# Mutating a nanobody against a head decoration protein

The site on this Zooshikellaceae head decoration protein poses a mixed chemical problem. Its strands and loops present greasy side chains alongside tyrosine hydroxyls and exposed backbone, so a binder has to cover nonpolar surface without leaving polar groups unpaired. The binder here was a nanobody of 117 residues. All structures and binding outcomes came from computer prediction, and none was measured experimentally.

Target: MIADSQHHSIAAQPIIITGNQPITTVTVTIAKGQKLKPYSVLGRDNKGQYRLSDKNANDGSEVPDCVLPYAMDTTSKETTAGVYTSICLNPAILQLGPGHTTDTVFQPLRERGILLQAPSIF

Starting nanobody: EVQLVESGGGLVQTGGSLRLSCTASGSIVRLIEMGWYRQVPGTQYELVAGIFFGGFTAYEDSVKGRFTISRDNAKNTLYLQMNSLKPEDTGMYYCAGISPSRRSESWGQGTQVTVSS

Structure prediction before any mutation:
């Protein structure tokens, strides 16, 4: 058991990038009706629009495709956004849609160039 | 490595304004995203405002309409204009950015903002 003095420190700055993967981005259309947090994992629907990837969807968006690095609210209308298409991320910062876990998004994202790696043990 | 240095924090009354600056040691245009995080001691860091690739900007709901993020590429500086400040805006404000060429994030040392009643 580590002494309490170490656990009284201020919360650490978030670790975002955890590996040496080229970083690429594109602009996409986010479907109407989304309320997204930073680092939401998105899927592409059958109209070519992006939404929070829901594992139980059946329009194609159930497959994780990219990561949105900022919050968005598209309740009133569809909106364009920049997303990461290649990057190496700490899985702890991701916002996952219904039914998804780190395990379920790992391989689809890796196939697209988004690697998930935990921070190195210090 | 890109070094980031914040300035412009201070003590201000409720309803007042402050402008934070974050100067980068390298070209700020090469950063794929930059933003301001704030931390109230004992809590997690909160992304307050960010400017992202493609010129997209985003704000935490509690600051929308009051804070404006911008950058000046010629001065290698990111700004946060904070208007209509409230006591709950009190915290340490950090500039952070991501370098795609270094595949890493950089953090400044922080600047304190204190909003009195």
């Amino acid at each position: 058991m580590i002494a309490d003095s170490q656990h009284h420190s201020i919360a650490a700055q978030p670790i975002i990038i955890t590996g040496n993967q080229p970083i690429t981005t594109v602009t996409v259309t986010i479907a109407k009706g989304q309320k997204l947090k930073p680092y939401s994992v998105l899927g592409r629907d059958n109209k070519g629009q992006y939404r929070l990837s829901d594992k139980n969807a059946n329009d194609g968006s159930e497959v994780p495709d990219c990561v949105l690095p900022y919050a968005m609210d598209t309740t009133s209308k569809e909106t364009t956004a920049g997303v990461y298409t290649s990057i190496c991320l700490n899985p702890a910062i991701l916002q996952l849609g219904p039914g998804h876990t780190t395990d379920t998004v790992f391989q689809p994202l890796r196939e697209r160039g988004i690697l998930l790696q935990a921070p190195s043990i210090f | 490595e890109v070094q980031l240095v914040e300035s412009g924090g201070g003590l201000v009354q409720t309803g007042g304004s402050l402008r934070l600056s974050c100067t980068a040691s390298g070209s700020i245009v090469r950063l794929i995203e930059m933003g301001w995080y704030r931390q109230v001691p004992g809590t997690q860091y909160e992304l307050v405002a960010g400017i992202f690739f493609g010129g997209f900007t985003a704000y935490e709901d509690s600051v929308k309409g009051r804070f404006t993020i911008s950058r000046d590429n010629a001065k290698n500086t990111l700004y946060l204009q904070m208007n209509s400040l409230k006591p709950e805006d009190t915290g340490m404000y950090y500039c952070a950015g991501i370098s795609p060429s270094r595949r890493s994030e950089s953090w400044g040392q922080g600047t304190q903002v204190t909003v009195s009643s």

Numbering is sequential along each chain, rather than by an antibody scheme. Target residues are always labelled as such, and all others belong to the nanobody.

In the starting model, F52, F53 and F56 of CDR2 covered a patch around target P69, Y70 and G82, while E33 of CDR1 hydrogen-bonded to target Y39 and Y84. CDR3 lay along target residues 16 to 23, and framework Y45 and W107 rested against target Q13 and P14. Each mutant was built on the best design so far and compared with it.

## I32V, F52Y, F53M, R103N

This mutant underperformed the starting design in silico. Y52 kept the contacts with target P69 and Y70, but M53 reached only target T25, where the phenylalanine had also covered target P69, G82, V83 and Y84. The shorter N103 lost the hydrogen bond to target N20, and V32 only grazed target Y84. Lost coverage probably contributed, though no mutation was isolated.

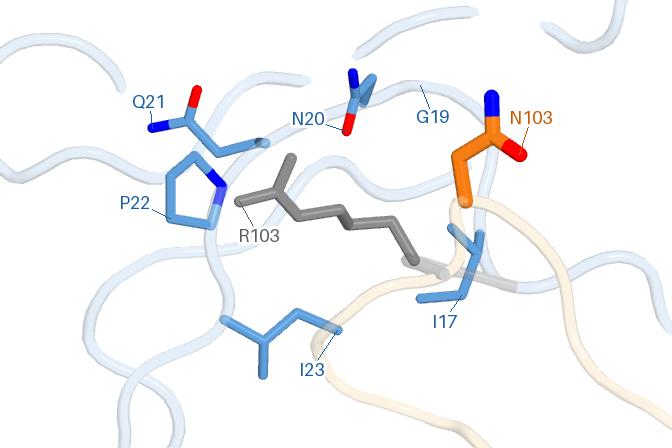
R103N near target N20 to I23, with the old side chain gray, the new one orange and target residues blue. Each close-up shows one of several predicted models, with close polar atoms joined by dashes; some don't hold up in repeat predictions, and the text doesn't count them.

## E33W, F52M, F53T, F56Q

These mutations were predicted to be severely damaging. No reliable binding arrangement emerged, so the new contacts could not be read. The mutant had lost all three CDR2 rings and the carboxylate that paired with target Y39 and Y84, and any of those losses could have mattered.

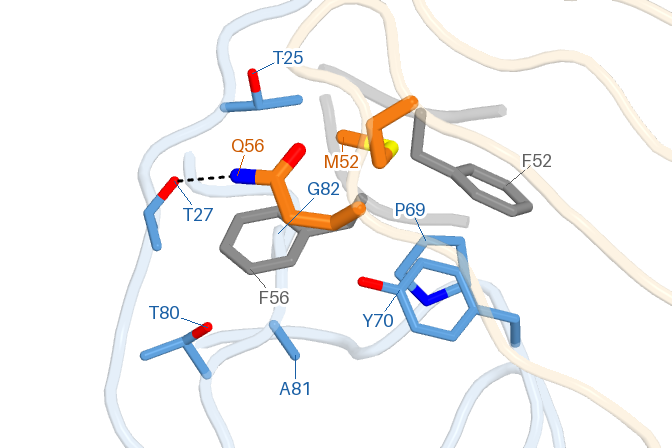
F56Q and F52M, with target P69, Y70 and T80 to G82.

## F53W, S99R, R103H, E105K

The modelled interaction got weaker. The nanobody docked differently, with the bulkier W53 against target I23 and T25 instead of the phenylalanine's broader patch. K105 lost the glutamate's hydrogen bonds to the backbone of target I16 and I17, consistent with lysine being unable to accept them. H103 lost the bond to target N20, and R99 only brushed target I17.

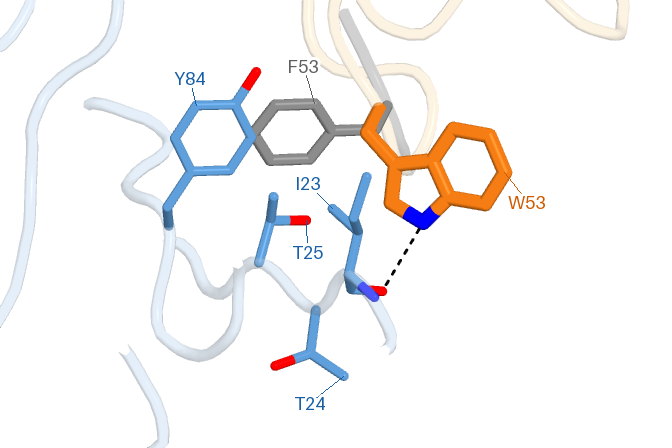
F53W with target I23, T24, T25 and Y84, the old binder laid onto the new pose.

## S99G, P100L, R103V, E105T

This combination scored far below the starting design. The nanobody shifted, with L100 still against target I23 and G99 making no lasting contact. V103 met only target G19, and T105 scarcely reached target I16. Both had replaced long polar side chains, and losing their hydrogen bonds plausibly loosened CDR3.

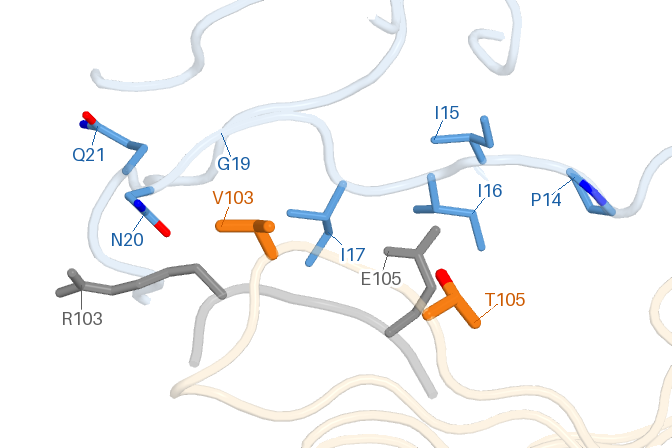
R103V and E105T beside target P14 to I17 and G19 to Q21.

## E33Y, F53Y, E105D

These three were expected to hurt badly, and the model could not place the nanobody with confidence. Y33 removed the carboxylate facing target Y39 and Y84, Y53 added a hydroxyl in a largely nonpolar patch, and D105 shortened a side chain that bonded to target backbone. This mutant alone could not separate them.

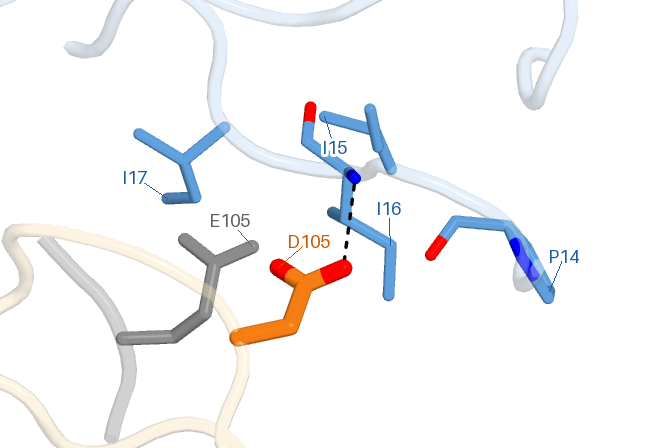
E105D with target P14 to I17.

## A58N, S99T, P100A, E105V

The mutant fell far short of the starting design in silico, with no dependable docking to inspect. A58 had rested on target Y70 and P100 on target I23. Valine at 105 could not form the glutamate's side-chain hydrogen bonds, which made it a reasonable suspect, though the other mutations may have shared the blame.

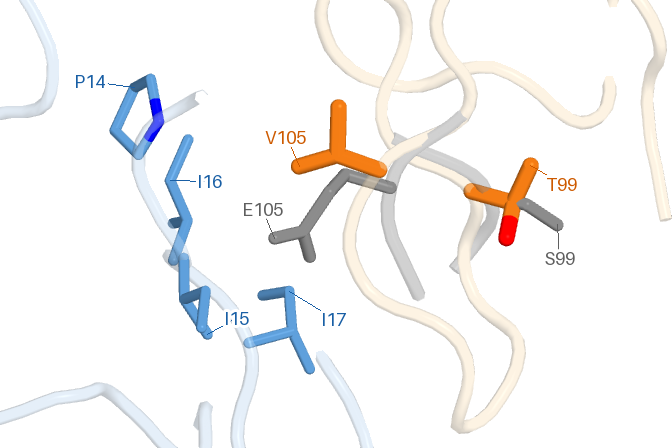
E105V and S99T with target P14 to I17, the mutant laid onto the earlier design's pose.

## L31F, T57I, E105D

This set was predicted to be tolerated, with essentially no change, and was not kept. D105 retained the bonds to the backbone of target I16 and I17, suggesting that the earlier mutant carrying it had suffered more from E33Y or F53Y. Positions 31 and 57 had no steady contacts before or after. Among other adjustments, D61 gained a salt bridge to target K35 and R103 left target I23.

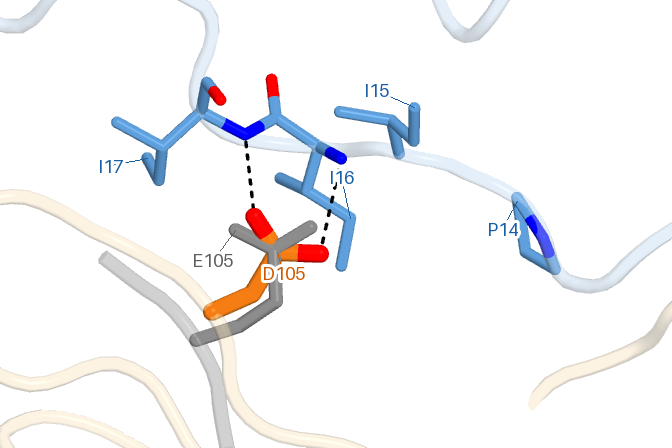
E105D beside target P14, I15, I16 and I17.

## E105Q

This single mutation outperformed the starting design in silico and became the best design so far. Q105 kept the hydrogen bonds to the backbone of target I16 and I17, added one to the backbone of target P14, and lay against target I15 and I16. Glutamine has glutamate's reach, but its amide can donate as well as accept. That probably suited a stretch of backbone offering both NH and carbonyl groups.

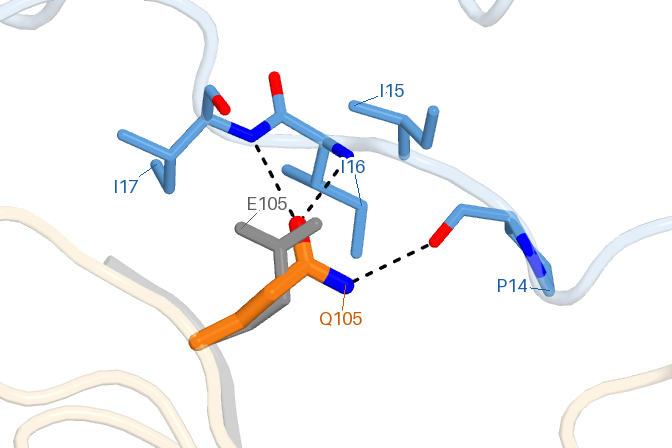
E105Q with target P14 to I17.

## F53G, I98K, S99N, R103K

The modelled interaction became much weaker, and the nanobody's placement was too uncertain to give contacts. G53 removed the ring that had spanned target T25 to Y84, while K98 put a charge where isoleucine had met target I17. Either seemed a likelier cause than the milder S99N and R103K, but none was tested alone.

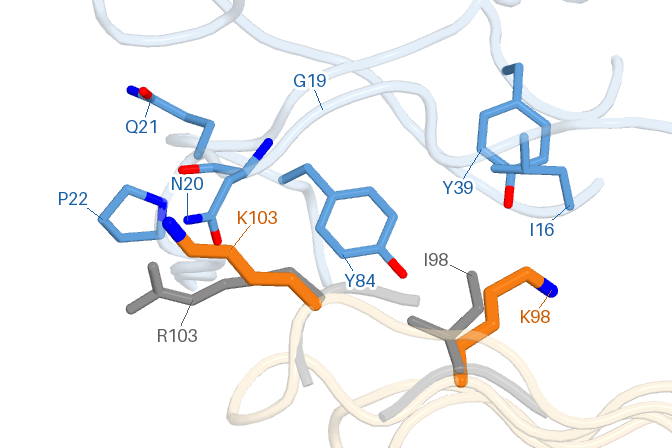
R103K and I98K near target I16, G19 to P22, Y39 and Y84, the mutant laid onto the earlier design's pose.

## F56L, A58G, S99V, Q105N

This mutant scored well below the best design so far. In a shifted complex, L56 kept target Y70 but lost target T80, A81 and G82, and G58 hardly reached target Y70. N105 and V99 made no stable contacts, and R103 lost its bond to target N20. Since the equally short aspartate had reached the target backbone from position 105, length alone probably did not explain the asparagine's detachment.

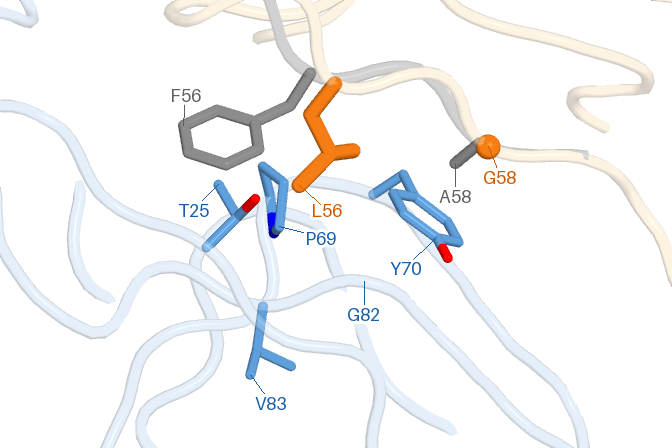
F56L and A58G with target T25, P69, Y70, G82 and V83, the old binder laid onto the new pose.

## R30S

The prediction was essentially unchanged, and the mutation was not carried forward. Neither arginine nor serine at this CDR1 position held a lasting contact with the target, so there was apparently little to lose in this design.

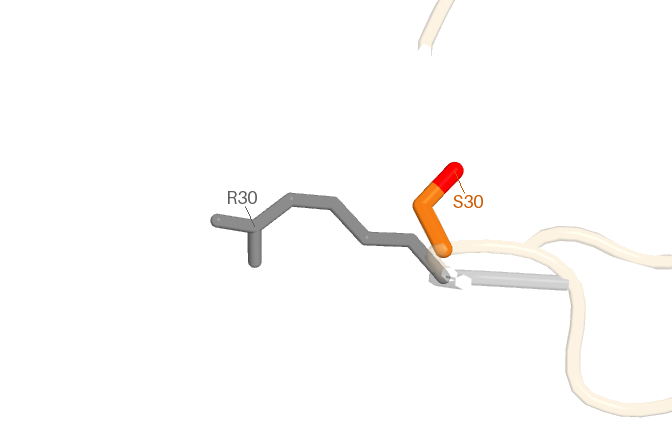
R30S, with no target residue close enough to be drawn.

## F52Y, A58S, R103P

These mutations were predicted to be advantageous, and all three were kept. Y52 preserved the contacts with target P69 and Y70. S58 stayed against target Y70 and added a hydrogen bond to the backbone of target A71, which alanine's methyl could not offer. P103 gave up the bond to target N20 but sat against target N20 and I23, and may have stiffened the loop.

Elsewhere, E33 settled against target Y84 and L47 against target P38, while Q105 lost its contact with target I15 and its bond to target I17. The gain could not be assigned to one mutation, but the arginine at 103 was evidently replaceable.

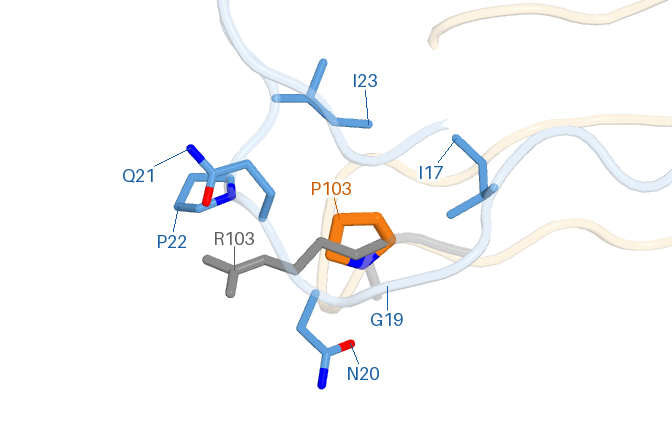
R103P with target I17 and G19 to I23.

## P100G

This mutant scored level with the best design so far and was set aside. Proline and glycine both just grazed target I23, although P103 lost its contact with target N20. The proline ring at 100 appeared to contribute little here.

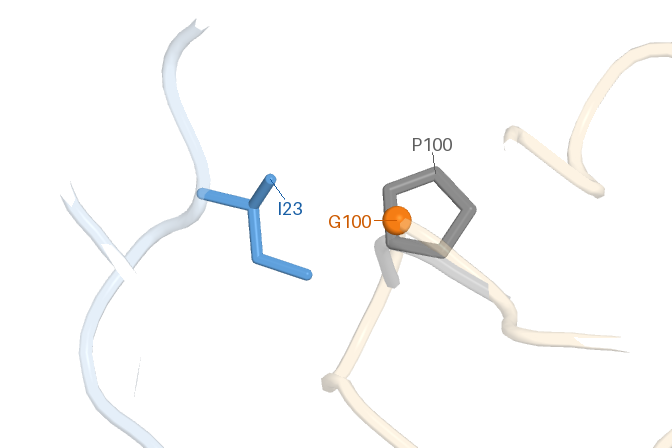
P100G with target I23.

## I32L, F56I, I98T

Together these were expected to hurt considerably. Each new side chain covered less: L32 kept target I23 but lost target Y84, I56 kept target Y70 but lost target T80 to G82, and T98 kept target I17 but lost target I16. Isoleucine at 56 thus behaved as leucine had, suggesting that a flat ring spanned this patch better than a branched chain.

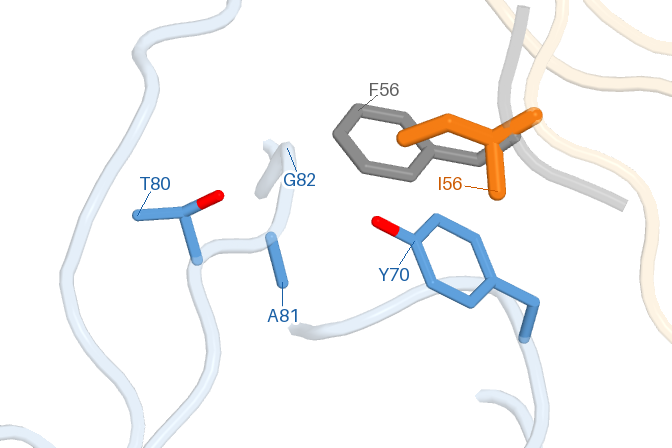
F56I with target Y70, T80, A81 and G82.

## Y52M, F53E, F56L, I98T

The mutant underperformed by a wide margin in silico, and no trustworthy complex was obtained. All three CDR2 rings were gone, E53 brought a charge to a mostly nonpolar patch, and T98 offered less hydrocarbon to target I16 and I17. The outcome fitted a need for nonpolar coverage without showing which loss mattered most.

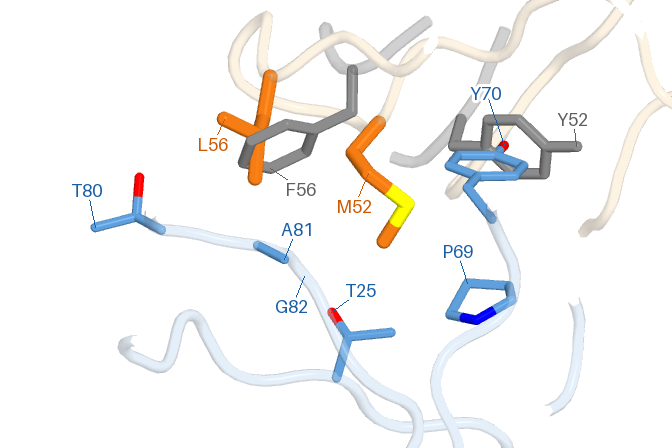
F56L and Y52M with target T25, P69, Y70 and T80 to G82.

## T57I, S99L, P100G, S101R

The modelled interaction got stronger, and this mutant became the best design so far. The contacts did not explain why. None of the four new residues touched the target steadily, the faint contacts of positions 99 and 100 with target I23 disappeared, and Y37 left target P14. An effect on the shape of CDR3 was possible but unproven.

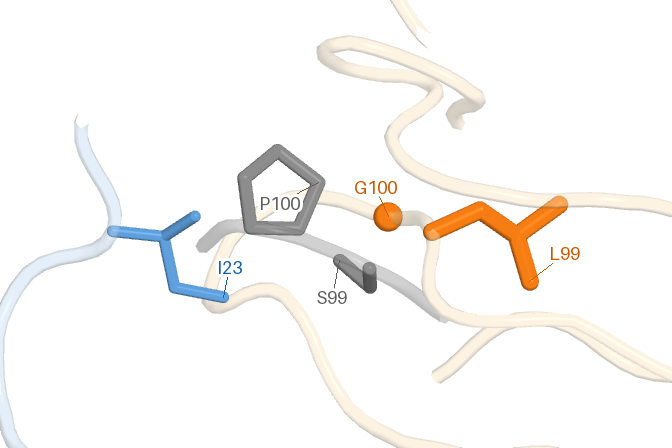
S99L and P100G with target I23.

## R30K, Y52R, F56Q, R102S

This set was predicted to be strongly damaging. In the best design so far, R30 now bonded to the backbone of target I23 and R102 to target N20, and both bonds vanished with K30 and S102. Q56 kept only target Y70, losing target A81 and G82, and S58 lost its bond to target A71. R52 retained its predecessor's contacts and added a bond to the backbone of target P69, which apparently could not offset the losses.

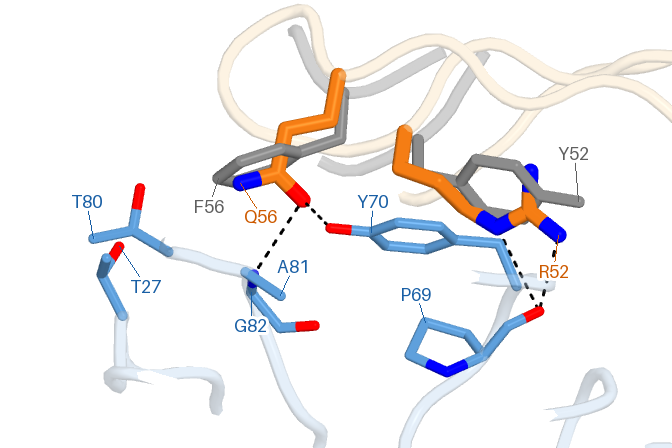
F56Q and Y52R with target T27, P69, Y70 and T80 to G82.

## F56Y

Tyrosine was predicted to be tolerated, with no clear gain, so F56 stayed. Y56 covered the same target Y70, A81 and G82, and its hydroxyl added no hydrogen bond. The ring itself seemed to be what this position needed.

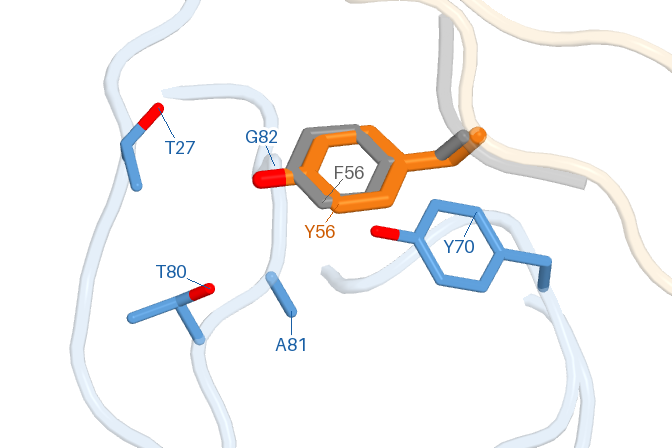
F56Y with target T27, Y70 and T80 to G82.

## What this target wants from a binder

The best design overall carried F52Y, T57I, A58S, S99L, P100G, S101R, R103P and E105Q. It scored far above the starting nanobody, and its interface was predicted with confidence.

Final nanobody: EVQLVESGGGLVQTGGSLRLSCTASGSIVRLIEMGWYRQVPGTQYELVAGIYFGGFISYEDSVKGRFTISRDNAKNTLYLQMNSLKPEDTGMYYCAGILGRRPSQSWGQGTQVTVSS

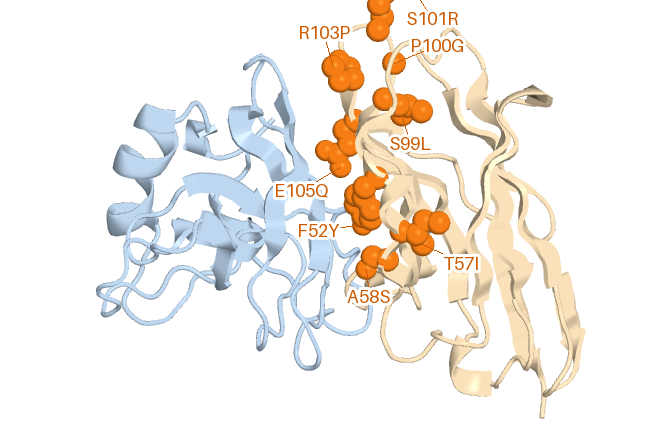
The whole final complex, with the target pale blue, the nanobody pale orange and side chains that differ from the start as orange spheres.

The predictions favored aromatic CDR2 residues over the patch around target P69, Y70 and G82: phenylalanine or tyrosine at 52 and 56, and phenylalanine at 53. They also favored polar groups placed against exposed target backbone. Glutamine at 105, beside target P14 and I16, was the only isolated gain, while serine at 58, bonded to target A71, arrived as part of a group.

The best model retained E33 facing target Y39 and Y84, I32 against target I23 and Y84, I98 against target I16 and I17, and framework Y45 and W107 around target Q13 and P14. Proline at 103 met target I23, and arginines at 30 and 102 supplied further hydrogen bonds. Positions 57 and 99 to 101 accepted changes without contributing steady contacts.

The predictions argued against replacing F53, losing the ring at 56, putting a bulky aromatic at 33, making 98 polar, or using lysine, threonine, valine or asparagine at 105. Those warnings all came from combined mutations, so they are patterns to test rather than separately established effects.